# Designing a nanobody against a bacterial dehydratase

The target is a putative bacterial pterin-4-alpha-carbinolamine dehydratase. Its binding site spans strands, loops and part of a helix, mixing charged and nonpolar side chains.

Target sequence: MHDLLNENETKELLNTLSKKWSISDKFLVSNYKFKSFQNAINFINEVGKTCEDMNHHPKWTNTYDMIEIELYTHDKNGLTKKDFALAKRMDEVFKDLS

Starting nanobody: QVQLVESGGGLVQAGGSLRLSCAASGNIKNINSEGWYRQTPGSQRELVATIDYEFTVDAGNTNYVDSVKGRFTISGDNAKNTVYLQMSSLKPEDTAVYYCNLQLHVMGRREPEDYWGQGTQVTVSS

This is the structural model for those sequences.
């Protein structure tokens, strides 16, 4: 479990992620576009392993070859290091599947 | 809400150089691509150079129209929310209004939204 991040900590961690990530309202958000539906499903399956290991899960929507991601730590009512760690893992999985 | 402001245009002699800048402000998120287009009177806007982020988490994929390859370089500065077009070996044919474009993904929609600057005139004299 990680403490709620302040604005400076959030900005620093955001700079460690790819350009796909931004802060929208209070959420860490991105979208990924895949070359096929199967690649989108493979992404979900691979990231899902990390979600279970971290006990931290995204809100995500898959529409055909696209996945929209929203990260947030509900019991802290904000962003924590878990959100950014999961986002970084998502970037890694996406890069491996590209 | 999203605003794009171009600068750096002007009059230059053939063979010269210019650097165009596009400063973006407002609620900028979910960038699909950013780039430069140009237009002459009576024609449609033509792609000059873009950086596309849709299929990569790295620095993006650059695309150039053939007529500017080797002469123009697009680059971005995330810290300043600015995209640049370095133009070298300018030719009279490069004379146009240059527009900055930012294409953003809209959550829940497949169609992106395009944002455009006001345009900056580049005039290359011979």
């Amino acid at each position: 479990m990680h403490d709620l991040l302040n604005e400076n900590e959030t900005k620093e961690l955001l700079n460690t992620l790819s350009k796909k990530w931004s802060i929208s309202d209070k959420f860490l958000v991105s979208n990924y576009k895949f070359k096929s539906f199967q690649n989108a499903i493979n992404f979900i399956n691979e990231v899902g392993k990390t979600c279970e290991d971290m006990n931290h899960h995204p809100k995500w929507t898959n529409t055909y070859d696209m996945i929209e991601i929203e990260l947030y730590t509900h019991d802290k009512n904000g962003l924590t290091k878990k959100d950014f760690a999961l986002a970084k893992r998502m970037d890694e999985v996406f890069k491996d599947l590209s | 809400q999203v605003q794009l402001v171009e600068s750096g245009g002007g009059l230059v002699q053939a063979g010269g150089s210019l650097r165009l800048s596009c400063a973006a402000s407002g609620n900028i998120k979910n960038i699909n691509s950013e780039g430069w287009y140009r237009q002459t009177p009576g024609s449609q806007r033509e792609l000059v150079a873009t950086i596309d982020y849709e299929f990569t988490v790295d620095a993006g994929n650059t695309n150039y129209v053939d007529s500017v390859k080797g002469r123009f370089t697009i680059s971005g500065d995330n810290a300043k929310n600015t995209v640049y077009l370095q133009m070298s070996s300018l030719k009279p044919e490069d004379t146009a209004v240059y527009y900055c474009n930012l294409q953003l993904h809209v959550m829940g929609r497949r169609e992106p939204e395009d944002y455009w600057g006001q345009g900056t005139q580049v005039t290359v004299s011979s």

Numbering runs sequentially along each chain, not by an antibody scheme. Every structure and binding outcome here is computed, not measured.

## Round 1: F55A and G108D

In the nanobody, F55 (CDR2) rests against target K33, and the backbone of G108 (CDR3) hydrogen-bonds to target E68. What do alanine and aspartate do here?

Prediction: The pair scores below the start. A55 only grazes the target, D108 puts negative charge beside E68, and binder E54 loses its salt bridge to K33. Either change could be responsible.

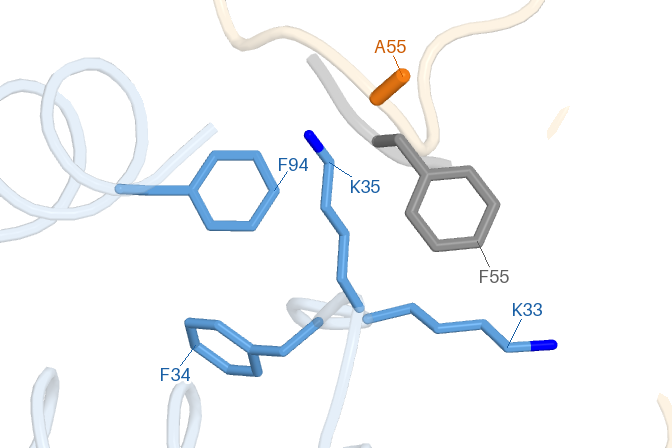
F55A near target K33, F34, K35 and F94, with the old side chain gray, the new orange and the target blue. These views use one predicted model apiece and draw its polar contacts as dashes; only those that persist from model to model count as bonds in the text.

## Round 2: F55H

Can histidine take over the contact between F55 and target K33?

Prediction: Affinity is expected to stay similar, and the start remains the running best. H55 still lies against K33, suggesting that another flat ring can serve.

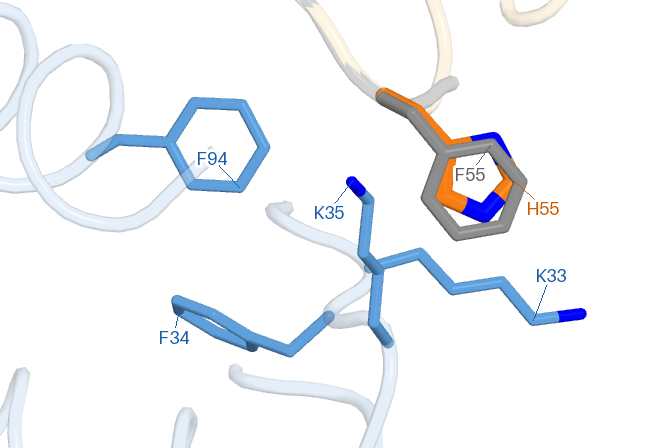
F55H with target K33, F34, K35 and F94.

## Round 3: Y53W

Y53 in CDR2 touches and hydrogen-bonds to target K19, while its backbone bonds to K20. How does tryptophan compare?

Prediction: It scores level with the start and is not kept. W53 retains both contacts except for the hydrogen bond to K19, which may be dispensable given a large ring.

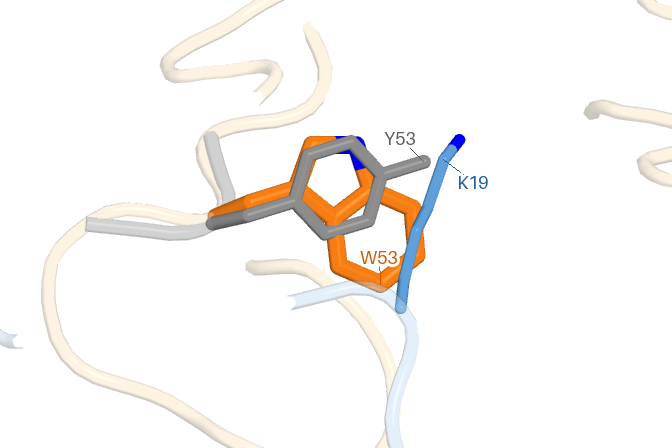
Y53W beside target K19.

## Round 4: D58Q

D58 in CDR2 forms a salt bridge with target K95. What happens with neutral glutamine?

Prediction: The change is expected to reduce affinity. Q58 still touches K95, but contact alone apparently cannot replace the charge pairing.

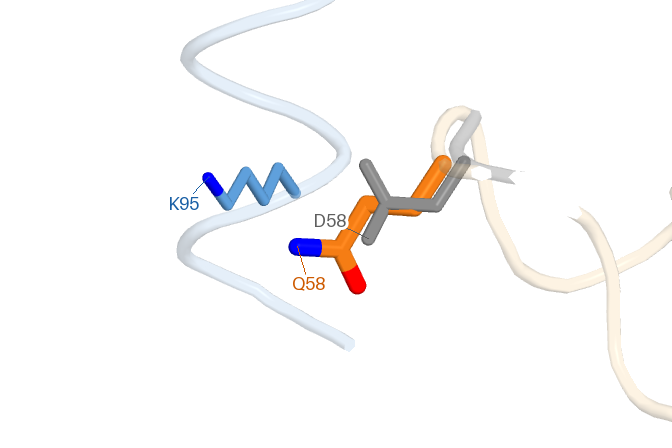
D58Q beside target K95.

## Round 5: Y53V

What if valine replaces the Y53 ring that lies along target K19?

Prediction: This is a poorer predicted binder, with no reliable placement on the target. Valine may be too short to cover the lysine's hydrocarbon stem.

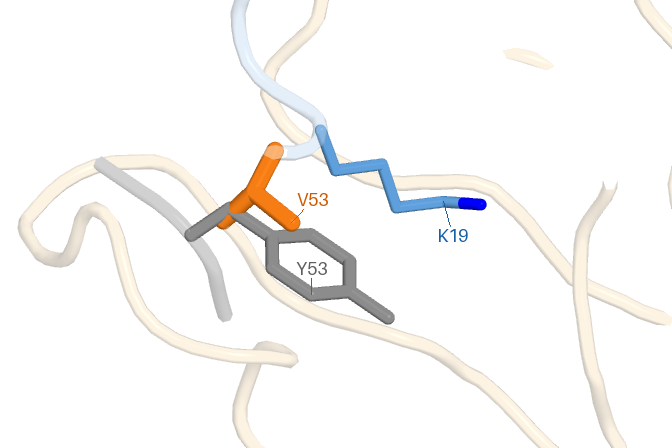
Y53V beside target K19.

## Round 6: Y53F and T56I

Y53 hydrogen-bonds to target K19, and nearby T56 only brushes K20 and F94. How does a less polar pair fare?

Prediction: It scores below the start, and its binding position is uncertain. Tryptophan tolerated losing that hydrogen bond, which casts suspicion on T56I, but neither change is tested alone.

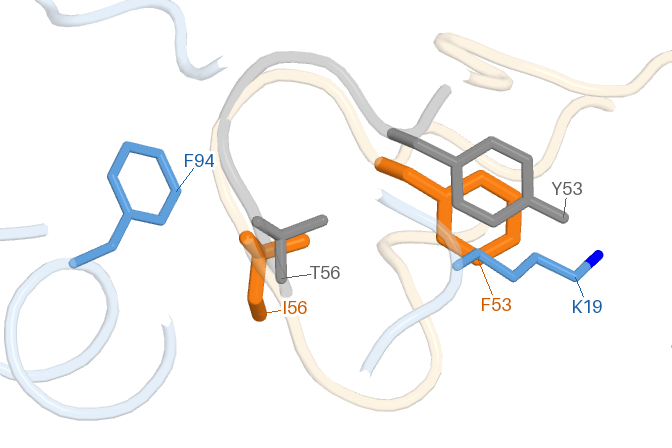
Y53F and T56I with target K19 and F94.

## Round 7: R109K

R109 in CDR3 makes only glancing contact with target E68. Does lysine make a difference?

Prediction: Expected affinity is about the same, so R109 stays. K109 preserves the charge and remains just as peripheral.

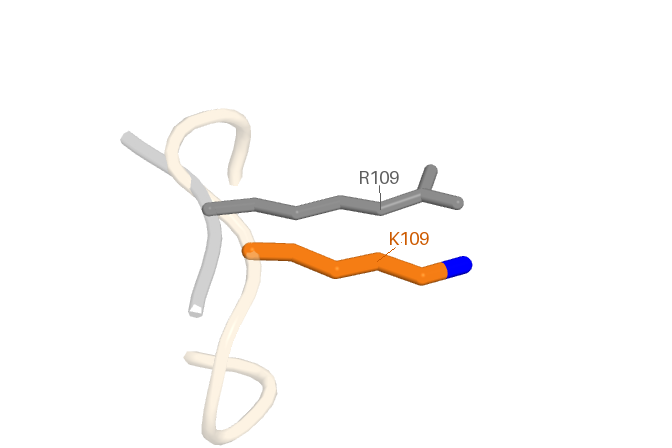
R109K, with no target residue near enough to draw.

## Round 8: R110T

R110 in CDR3 has no lasting contact with the target. What does threonine bring?

Prediction: The variant scores alongside the start and is set aside. T110 also fails to engage, so probably little is lost or gained.

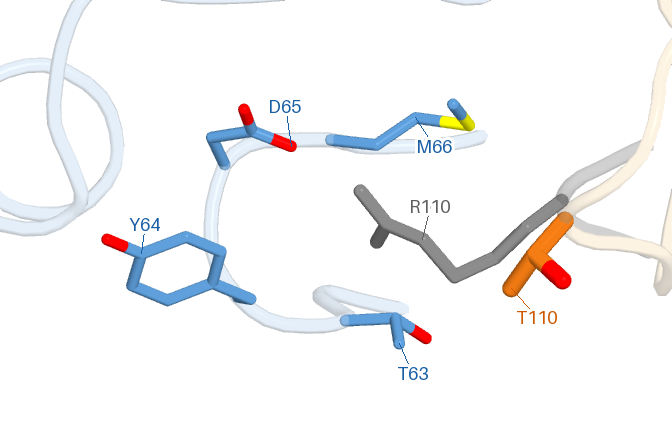
R110T with target T63, Y64, D65 and M66.

## Round 9: V57F

V57 in CDR2 nestles among target S18, K20, D91, F94 and K95. How does phenylalanine suit this spot?

Prediction: It is a much poorer predicted binder and cannot be placed reliably. The ring probably overfills a hollow that fits valine.

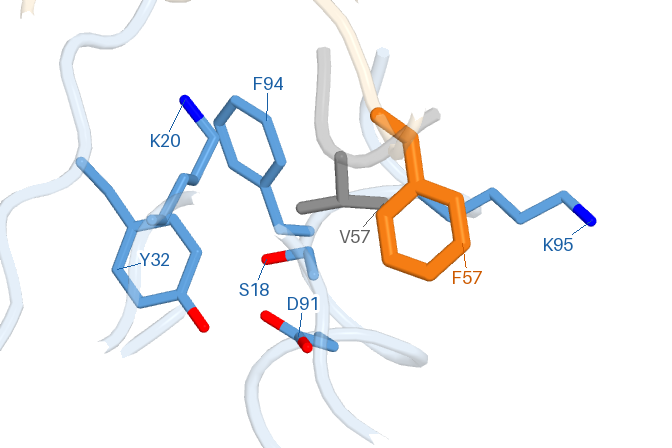
V57F with target S18, K20, Y32, D91, F94 and K95.

## Round 10: E54R

E54 in CDR2 has a salt bridge to target K33 and a backbone hydrogen bond to K20. What follows from reversing its charge?

Prediction: E54R is expected to enhance affinity and becomes the running best. The backbone bond survives without the salt bridge, while binder K29 in CDR1 gains contact with target S22 and a hydrogen bond to the I23 backbone. Those gains also appear in round 7 without benefit, so the contacts leave this result unexplained.

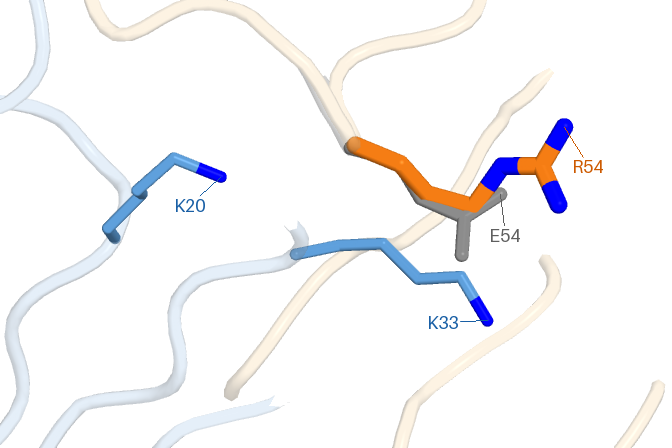
E54R with target K20 and K33.

## Round 11: F55L and M107K

F55 now lies against target K33, F34 and K35, and M107 in CDR3 against S30 and E68. What about leucine and lysine?

Prediction: The pair scores far below the running best, with no dependable bound arrangement. Losing the ring, charging a packing position, or both may be to blame.

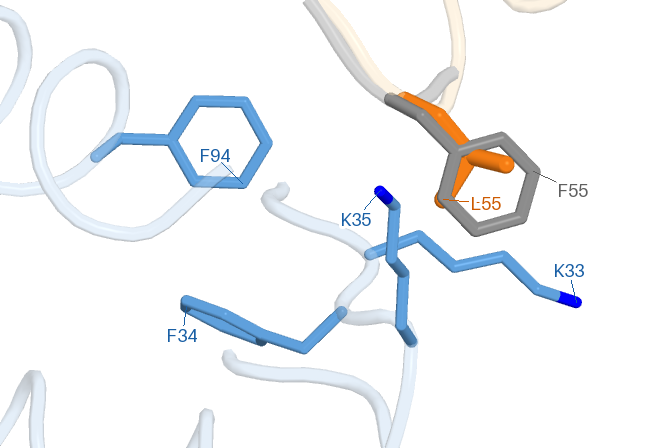
F55L with target K33, F34, K35 and F94.

## Round 12: Y53W and G108R

Y53 contacts target K19 and K20, and the G108 backbone bonds to E68. How do tryptophan and arginine fare together?

Prediction: They are expected to reduce affinity. R108 gains a salt bridge to target E70 but approaches the positive K59, and binder K29 loses its bond to I23. Since Y53W alone was neutral earlier, G108R is the likelier cause.

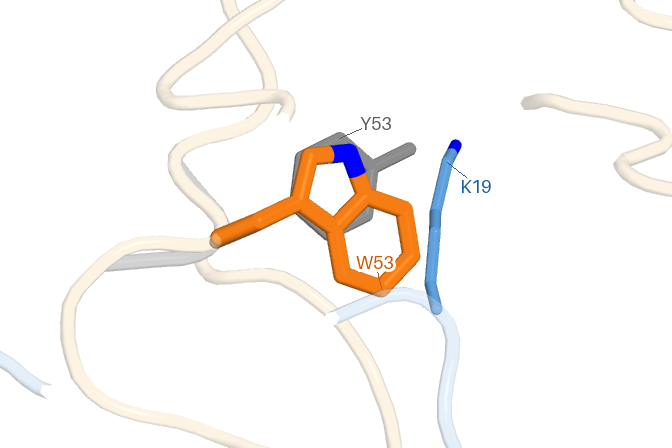
Y53W beside target K19.

## Round 13: I31F and M107V

I31 in CDR1 skims target K19, while M107 touches S30 and E68. What if the first grows and the second shrinks?

Prediction: The result is a poorer predicted binder. F31 stays marginal, V107 trades S30 for N31, and the hydrogen bonds from binder K29 to I23 and Y53 to K19 disappear. Either change might have shifted the loops.

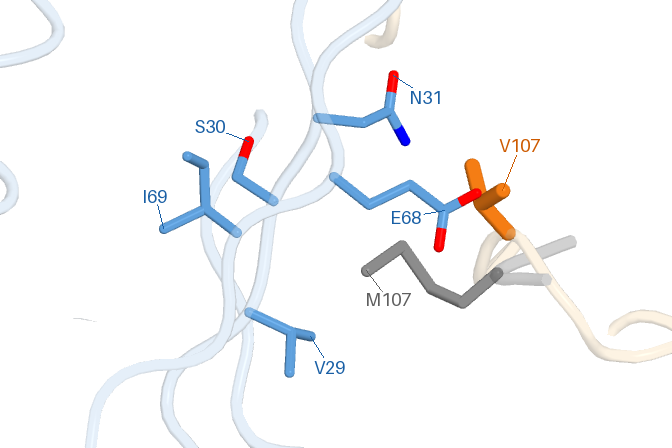
M107V with target V29, S30, N31, E68 and I69.

## Round 14: K29S and R54Q

K29 contacts target S22 and I23, and the R54 backbone bonds to K20. Does removing both charges matter?

Prediction: The pair scores about even with the running best and is not adopted. S29 hardly reaches the target, while Q54 keeps the backbone bond. Neither positive charge seems essential.

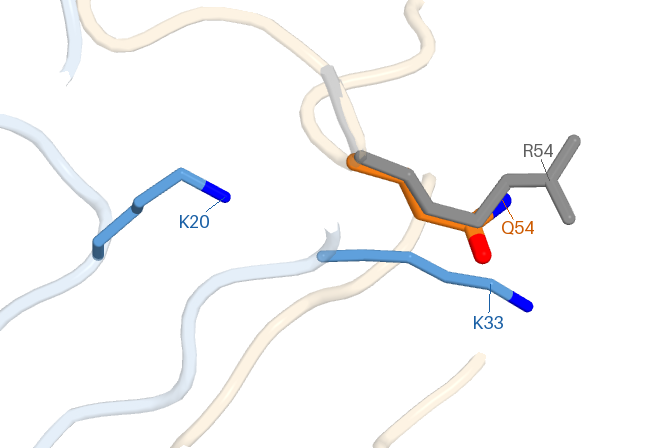
R54Q with target K20 and K33.

## Round 15: N30L and F55Y

N30 in CDR1 lightly brushes target K20, S22, S30 and N31, while F55 covers K33 to K35. What do leucine and tyrosine offer?

Prediction: This is a better predicted binder, and both changes carry forward. L30 settles against target V29 and S30 and bonds to S22 through its backbone, binder M107 also reaches V29, and Y55 keeps K33 and F34. Added nonpolar contact at V29 plausibly helps, though the credit cannot be divided.

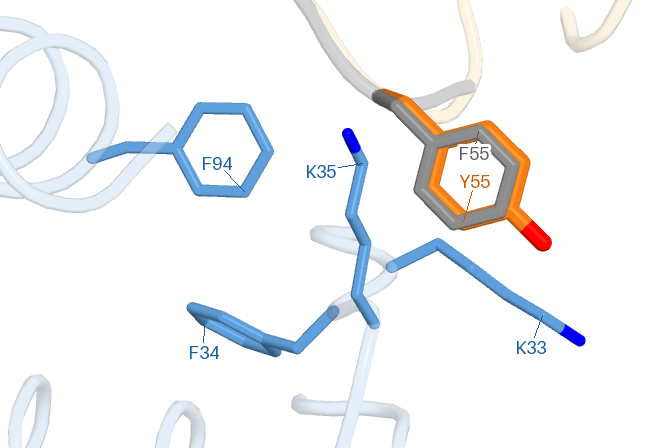
F55Y with target K33, F34, K35 and F94.

## Round 16: K29S and R110Y

K29 now touches target S22 and S24, while R110 remains unengaged. How do serine and tyrosine compare?

Prediction: The pair scores above the running best and replaces it. Y110 hydrogen-bonds to target K33 and D65 and lies against T63 and M66. S29 makes little contact, and binder L30 and E34 lose their bonds to S22 and K19 respectively. Tyrosine's ring and hydroxyl probably drive the gain, though R110Y is not tested alone.

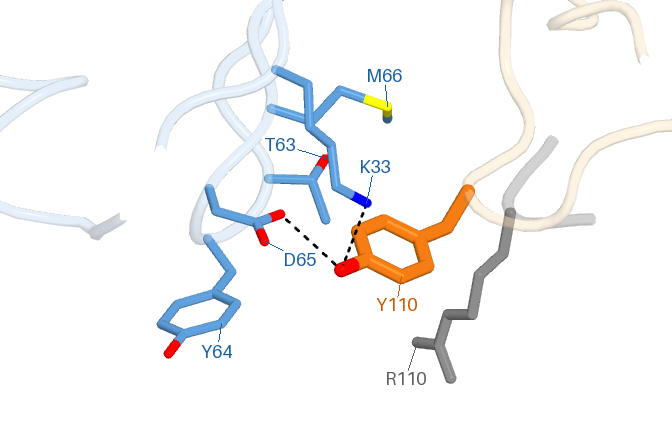
R110Y with target K33, T63, Y64, D65 and M66.

## Round 17: H105F and Y110I

H105 in CDR3 touches target N31, M66 and E68, hydrogen-bonding to the last, and Y110 bonds to K33 and D65. What happens with nonpolar replacements?

Prediction: They are expected to reduce affinity sharply. F105 keeps its neighbors but loses the hydrogen bond, I110 disengages, and binder R54 and Y55 shed contacts. The returning salt bridge from binder E34 to K19 apparently cannot compensate.

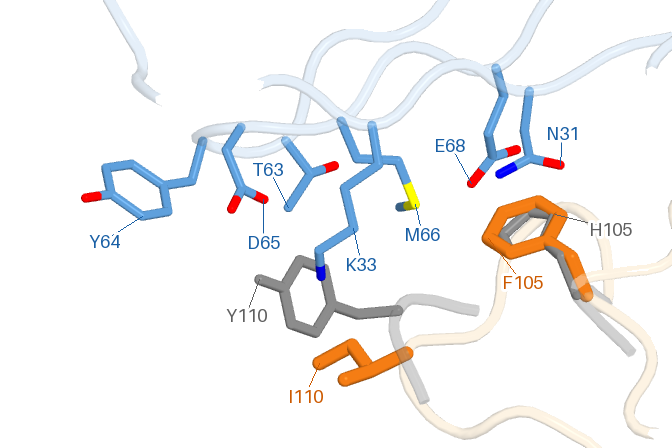
H105F and Y110I with target N31, K33, T63, Y64, D65, M66 and E68.

## What the target wants

The best design comes from round 16 and carries K29S, N30L, E54R, F55Y and R110Y. It is a far better predicted binder than the start, with a confidently modelled interface.

Final nanobody: QVQLVESGGGLVQAGGSLRLSCAASGNISLINSEGWYRQTPGSQRELVATIDYRYTVDAGNTNYVDSVKGRFTISGDNAKNTVYLQMSSLKPEDTAVYYCNLQLHVMGRYEPEDYWGQGTQVTVSS

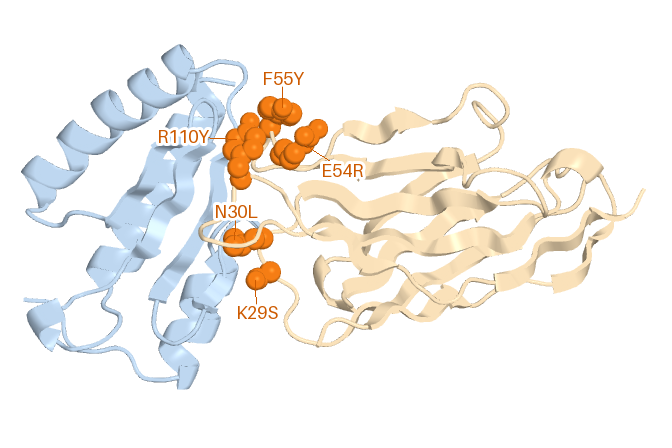
The final complex, with the target pale blue, the binder pale orange and changed side chains as orange spheres.

In CDR2, the predictions favor tyrosine or tryptophan at 53 against target K19, a ring at 55 along K33, compact V57 beside F94, and acidic D58 facing K95. Position 54 bonds to K20 through its backbone and fares better with arginine than glutamate. Framework N78 also bonds to K19, but is never varied.

Elsewhere, mostly on the evidence of paired changes, they favor nonpolar L30 and M107 against target V29, hydrogen-bonding H105 and uncharged G108 at E68, and Y110 bridging K33 and D65.

They disfavor shrinking 53, enlarging 57 and neutralizing 58. Less certainly, they argue against removing the ring at 55, adding charge at 107 or 108, and stripping the polar groups from 105 and 110.